The surface this nanobody covers on its target, a bacterial TIGR02450 family Trp-rich protein, spans strands, loops and a short helical stretch, with acidic side chains lying near nonpolar ones.

Target sequence: MPIDPHTLHGSKWTAVTPQQPEKHFMVVKVEHDAFDTRKVLRITLEAVWTHRRCTLPWRELMDEACWRHGWL

Starting nanobody: QVQLVESGGALVQPGGSLRLSCAASGFTSPINIMRWYRQAPGKEREWVAGINLVVGRTSYEDSVEGRFTISRDDARNTVYLQMNSLKPEDTAVYYCAAIVVGQSHGVPTYWGQGTQVTVSS

Backbone model:
Amino acid sequence: MPIDPHTLHGSKWTAVTPQQPEKHFMVVKVEHDAFDTRKVLRITLEAVWTHRRCTLPWRELMDEACWRHGWL
Amino acid sequence: QVQLVESGGALVQPGGSLRLSCAASGFTSPINIMRWYRQAPGKEREWVAGINLVVGRTSYEDSVEGRFTISRDDARNTVYLQMNSLKPEDTAVYYCAAIVVGQSHGVPTYWGQGTQVTVSS
Repeated sequence: MPIDPHTLHGSKWTAVTPQQPEKHFMVVKVEHDAFDTRKVLRITLEAVWTHRRCTLPWRELMDEACWRHGWL
Repeated sequence: QVQLVESGGALVQPGGSLRLSCAASGFTSPINIMRWYRQAPGKEREWVAGINLVVGRTSYEDSVEGRFTISRDDARNTVYLQMNSLKPEDTAVYYCAAIVVGQSHGVPTYWGQGTQVTVSS
């Protein structure tokens, strides 16, 4: 089922191959297009334990080789 | 020197098939995930398929699922993309990308140069 990008803020994710202690992540920021403000472009994930952040195009959260929805 | 080299791009008719290869060399840390991306003229590069080389999980963008298959040959450090039932909308430069263990969780740090796939009658 496709994920609605407008529901991503605050969502929880698990890295399929955790690099300890970074297993669980949360979307802490959602970037929209400057001209079409309804269009989601990128999201920022924050590792729960380390607070390290990474930013990626939102559709790449759908890559189940890398991410699973929820804290598993 | 770290290198990803794509090959197999060609001109094909709609309904045809191609197999792309991505050969990895020079990596000092294990590759976690290999991905295929594509970029059509005037469009942003988009994720197509991925394979987690540690656990073997594969994934596909919705528009290619059922038509494309990603696979691996560990002995050759090579990942393949078998593309079947090709459509004109699949026309793009296809890129291979790698996410290496210890460097990032979801952001590729290495990219190939790309291979052109054209689907046209």

Numbering is sequential along each chain and follows no antibody scheme. Every structure and verdict here is a model's reading of the interface, not a laboratory measurement. Each mutant carries substitutions in the binder and is compared with the baseline, the best design so far.

What do Ile33Val in CDR1 and Ser104Arg in CDR3 do to the starting nanobody?

Prediction: The calculation disfavors them. Ile33 rests against target Cys66, and the backbone of Ser104 hydrogen-bonds to target Gln19. Valine shortens one side chain while arginine adds bulk and charge to the other, but the mutant has no reliable placement to show which matters.

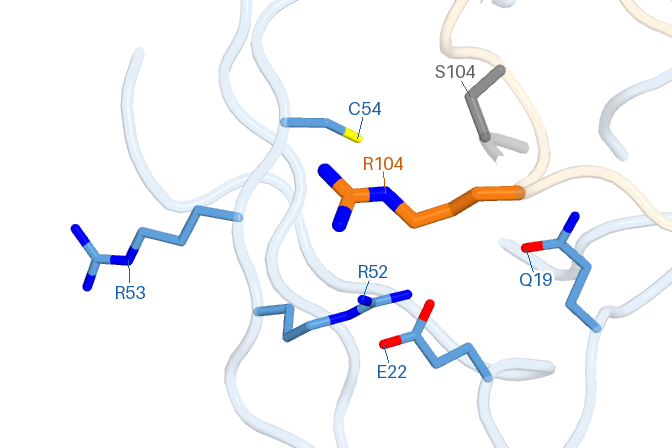
Ser104Arg near target Gln19, Glu22 and Arg52, with the old side chain gray, the new one orange and target residues blue. The close-ups each come from a single predicted structure, whose polar contacts are dashed; the text counts only contacts that most of the models share.

What about Arg35Gly in CDR1 with Gly50Asn in CDR2?

Prediction: Binding is predicted to diminish. Arg35 forms salt bridges with target Glu60 and Asp63, which glycine cannot make. Asparagine may also crowd the spot where Gly50 grazes target Asp63 and Ala65, though the new geometry is uncertain.

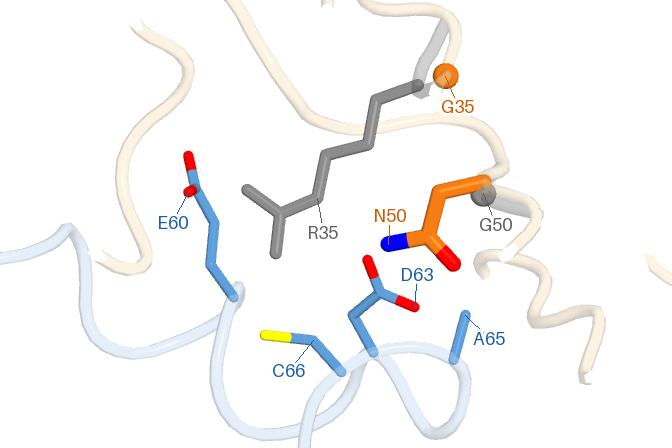
Arg35Gly and Gly50Asn, overlaid on the baseline pose, near target Glu60, Asp63 and Ala65.

How does Arg35Asn fare alongside Val54His in CDR2?

Prediction: This mutant is disfavored. The model cannot place it confidently. Short, neutral asparagine is probably a poor stand-in for arginine between two acids, and histidine may disturb the contact Val54 makes with target Thr17.

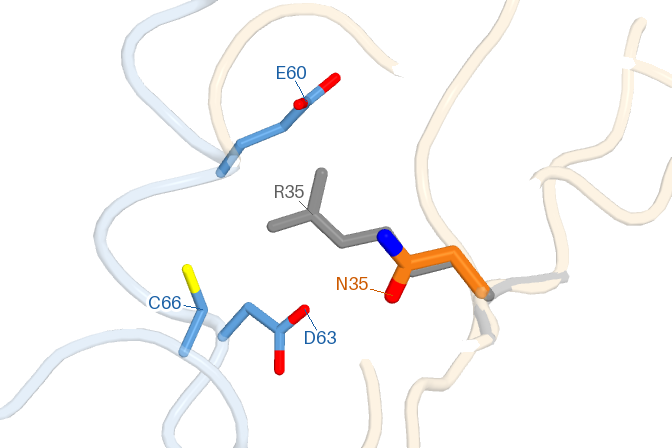
Arg35Asn, overlaid on the baseline pose, near target Glu60 and Asp63.

What follows from Ser104Phe and His105Pro, neighbors in CDR3?

Prediction: They are predicted to boost binding, and both enter the baseline. In place of serine's backbone bond to target Gln19, Phe104 lies against target Phe25, Arg52, Arg53 and Cys54. Pro105 keeps only target Ala15 and Phe25 from histidine's broader footprint, giving up a hydrogen bond to target Glu22. Elsewhere, framework Glu44 gains a salt bridge to target Arg42, and binder Asn32 loses its hydrogen bond to target Thr17. Burying the phenyl ring plausibly outweighs the losses, although neither substitution is tested alone.

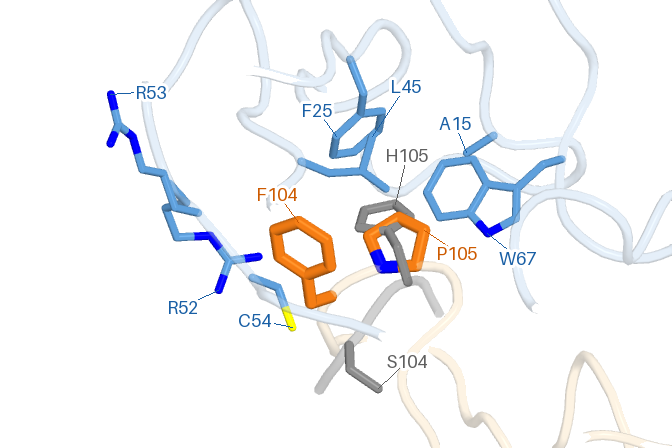
Ser104Phe and His105Pro near target Ala15, Phe25, Arg52 and Cys54.

How does this baseline respond to Ile51Leu in CDR2 and Pro105Gly?

Prediction: The pair is strongly disfavored. No dependable pose emerges. Ile51 only brushes target Ala65, whereas glycine removes the ring touching target Ala15 and Phe25 and may loosen the loop.

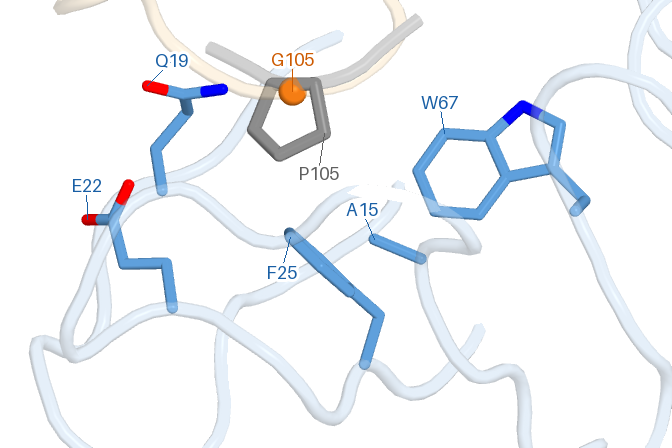
Pro105Gly near target Ala15, Phe25 and Trp67.

What if CDR3 takes Gly102Asp and Phe104Tyr?

Prediction: Predicted binding diminishes sharply. Gly102 skims target Gln19, and aspartate may restrict the backbone there. Tyrosine adds a hydroxyl that could be costly to bury near target Phe25. Without a trustworthy pose, both explanations remain tentative.

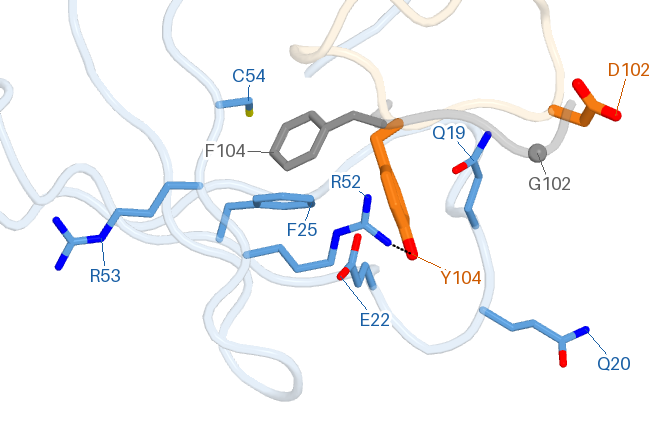
Gly102Asp and Phe104Tyr near target Gln19, Phe25 and Arg52.

Where do Ile33Met and Phe104Ile leave the design?

Prediction: They are disfavored by the calculation. Met33 keeps target Cys66 and adds Ala65, while Ile104 keeps target Phe25, Arg52 and Cys54 but loses Arg53. Binder Ser59 also loses contact with target Glu64, and binder Gln103 its backbone bond to target Gln19. A branched side chain may cover these strands less well than a flat ring.

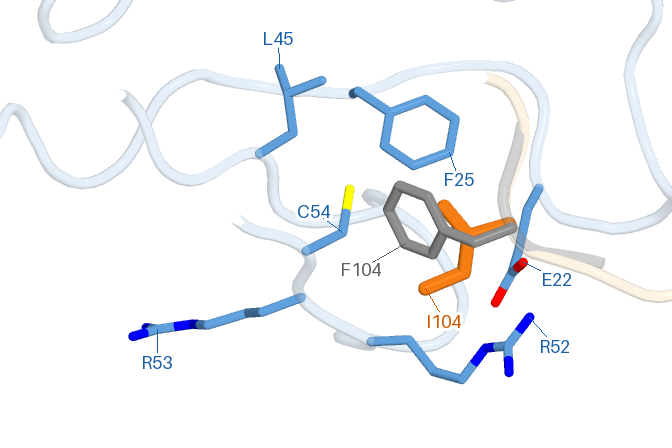
Phe104Ile near target Phe25, Arg52, Arg53 and Cys54.

What is the effect of Arg35Tyr with Pro105Leu?

Prediction: Binding is predicted to diminish greatly. The mutant finds no convincing position on the target. Tyrosine lacks the charge to pair with target Glu60 and Asp63, and leucine gives up proline's backbone constraint beside target Ala15 and Phe25.

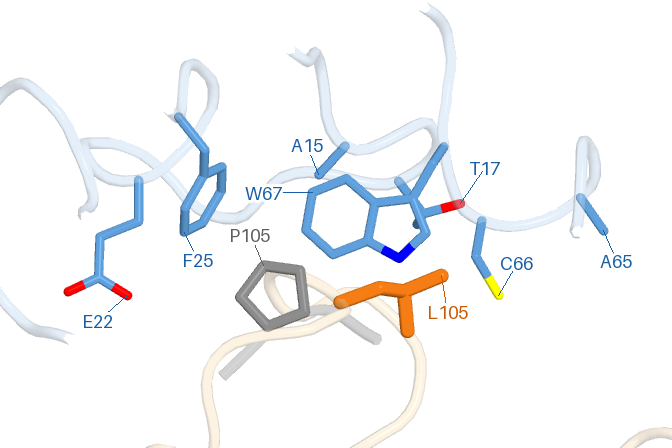
Pro105Leu near target Ala15, Phe25 and Trp67.

And Ser29Phe in CDR1 with Phe104Pro?

Prediction: The calculation strongly disfavors them. Ser29 has no stable target partner, so losing the phenyl ring that covers target Phe25 and Cys54 seems the likelier cause, but the pose is too uncertain to tell.

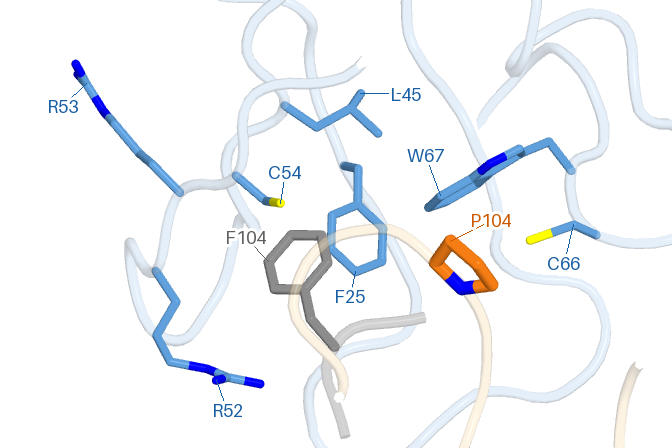
Phe104Pro, overlaid on the baseline pose, near target Phe25, Arg52 and Cys54.

How do Arg35His and, in CDR2, Ser59Asn compare with the baseline?

Prediction: They are heavily disfavored. Both positions serve target Asp63, Arg35 through a salt bridge and Ser59 through a hydrogen bond. Histidine is shorter than arginine and mostly neutral, and asparagine is larger than serine, so both links may suffer. No reliable structure confirms this.

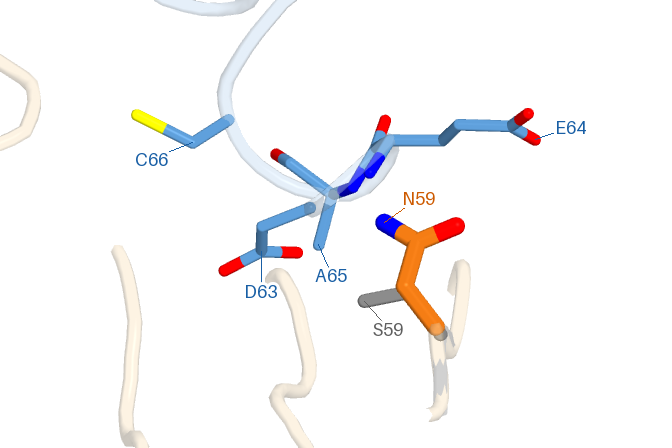
Ser59Asn, overlaid on the baseline pose, near target Asp63 and Glu64.

What happens with Asn52Ser and Ser59Tyr, both in CDR2?

Prediction: Computed binding diminishes steeply. The binder's placement becomes doubtful. Serine may be too short to keep the hydrogen bond from Asn52 to the backbone of target Ala65, and tyrosine too bulky to sit where Ser59 meets target Asp63 and Glu64.

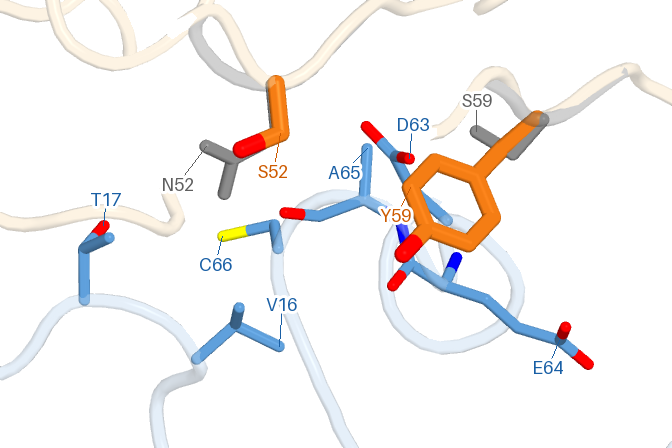
Asn52Ser and Ser59Tyr, overlaid on the baseline pose, near target Thr17, Asp63 and Ala65.

What do Val101Arg and Pro105His bring to CDR3?

Prediction: The calculation favors this mutant, which becomes the baseline. Val101 has no steady contact, and Arg101 only grazes target Gln19. The returning histidine keeps target Ala15, trades Phe25 for Cys66 and Trp67, and hydrogen-bonds to the Cys66 backbone. That bond, unavailable to proline's side chain, may help, as may arginine's charge near an acidic surface.

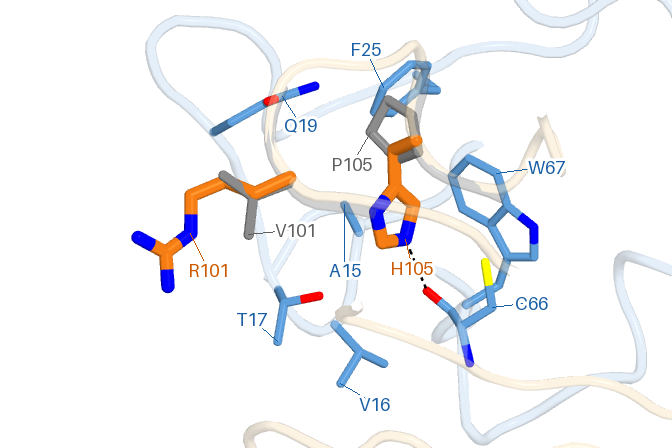
Val101Arg and Pro105His near target Ala15, Gln19, Cys66 and Trp67.

How about Thr58Tyr in CDR2 with Gln103Gly in CDR3?

Prediction: They are predicted to boost binding, and both carry forward. Their own contacts hardly change: position 58 still brushes target Ala65, and the backbone at 103 still bonds to target Gln19. However, binder Asn52 gains a hydrogen bond to target Thr17, and binder His105 gains one to that residue's backbone. Glycine's flexibility perhaps lets the loops settle closer.

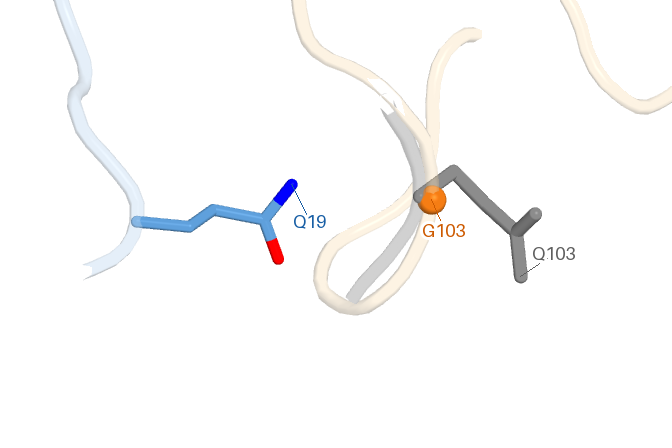
Gln103Gly beside target Gln19.

What comes of Arg35Ser with Ile51Thr?

Prediction: The mutant is strongly disfavored. It has no well-defined pose. Serine cannot replace the salt bridges to target Glu60 and Asp63, and threonine, at a position that scarcely meets target Ala65, may weaken the nanobody's own packing.

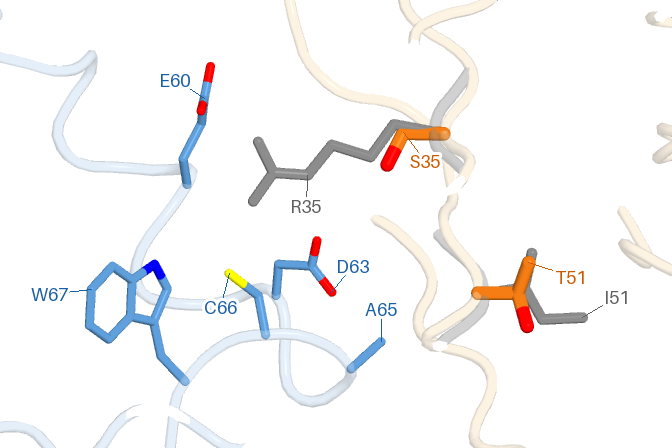
Arg35Ser and Ile51Thr, overlaid on the baseline pose, near target Glu60, Asp63 and Ala65.

How does CDR2 respond to Asn52Met and Val54Ser?

Prediction: Binding is predicted to diminish greatly. Methionine cannot reproduce asparagine's hydrogen bonds to target Thr17 and Ala65, and serine offers Thr17 less nonpolar surface than valine. These are inferences from the baseline, since the mutant cannot be placed reliably.

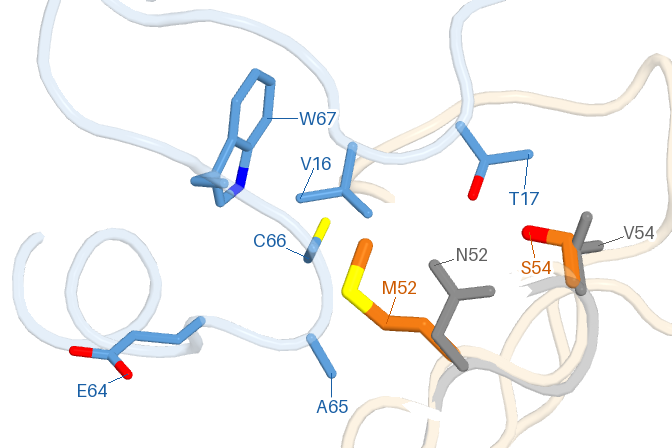
Asn52Met and Val54Ser, overlaid on the baseline pose, near target Thr17 and Ala65.

What if Asn52Ser is paired with Gly106Trp in CDR3?

Prediction: The calculation heavily disfavors the pair. Ser52 still touches target Ala65 but loses the hydrogen bonds to it and to Thr17. Where glycine makes only glancing contact, Trp106 presses against target Phe25, Cys54 and Trp67, while binder Phe104 loses target Phe25 and Arg53. The two rings seem to compete, and gains elsewhere, including a bond from binder Ser59 to the target Glu64 backbone, do not compensate.

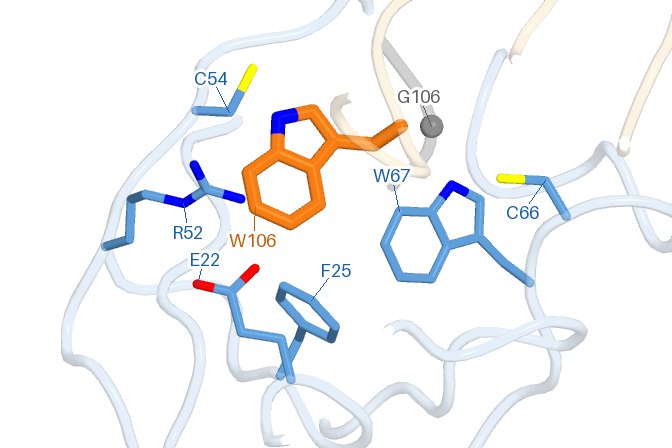
Gly106Trp near target Phe25, Cys54 and Trp67.

Where do Arg57Tyr and Tyr58Lys in CDR2 rank?

Prediction: They are disfavored. Arg57 lies along target Glu64 and Ala65 and bonds to the Glu64 backbone. Tyr57 instead meets target Met62 and Asp63 and bonds to the backbone of target Arg59, suggesting a shifted pose. Lys58 has no lasting contact, and hydrogen bonds disappear from binder Trp47 to target Asp63 and from binder Asn52 to target Thr17.

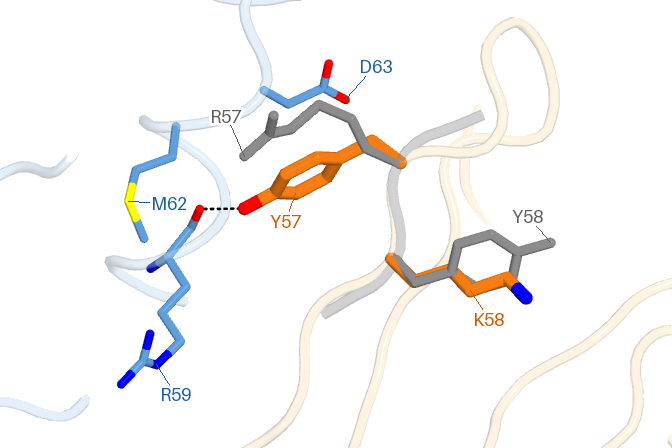
Arg57Tyr and Tyr58Lys, with the old binder overlaid on the new pose, near target Arg59, Met62 and Asp63.

What about Arg57Ile and Tyr58Gly at the same positions?

Prediction: Modelled binding diminishes sharply. Ile57 only skims target Glu64, Ala65 and Arg68, and Gly58 makes no steady contact. Binder Ser59 gains bonds to the target backbone at Glu64 and Ala65, but framework Glu44 loses its salt bridge to target Arg42. Arginine's reach and hydrogen bonding are probably missed.

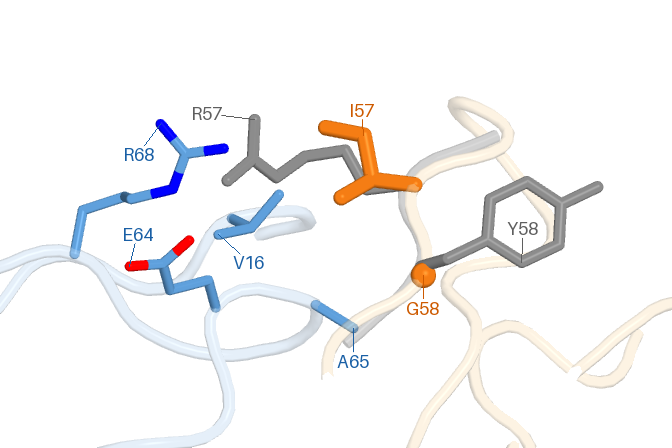
Arg57Ile and Tyr58Gly near target Glu64, Ala65 and Arg68.

The best design overall carries Thr58Tyr, Val101Arg, Gln103Gly and Ser104Phe, with His105 restored. The calculation favors it far above the start, with moderate confidence in its interface.

Final sequence: QVQLVESGGALVQPGGSLRLSCAASGFTSPINIMRWYRQAPGKEREWVAGINLVVGRYSYEDSVEGRFTISRDDARNTVYLQMNSLKPEDTAVYYCAAIVRGGFHGVPTYWGQGTQVTVSS

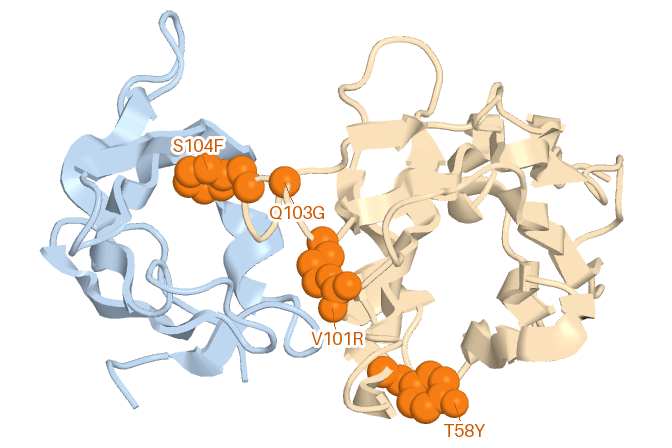
The final complex, with the target pale blue, the binder pale orange and side chains that differ from the start as orange spheres.

Against this target, the predictions favor a long, positive side chain at binder position 35, facing target Glu60 and Asp63, with hydrogen bonds to those acids from binder Tyr37, Trp47 and Ser59. Along the target's loops, they favor the binder's Asn52 and Arg57 for hydrogen bonding, and its Ile33 and Val54 for nonpolar contact. In CDR3, they favor glycines at 102 and 103 beside target Gln19, phenylalanine at 104 over the strands around target Phe25, and histidine at 105 bonding to the target backbone.

Because substitutions come in pairs, each single-position preference is an inference. The pattern argues against removing the charge at binder position 35, replacing Asn52, Arg57 or Phe104, enlarging Ser59, or crowding Phe104 with a bulky residue at 106.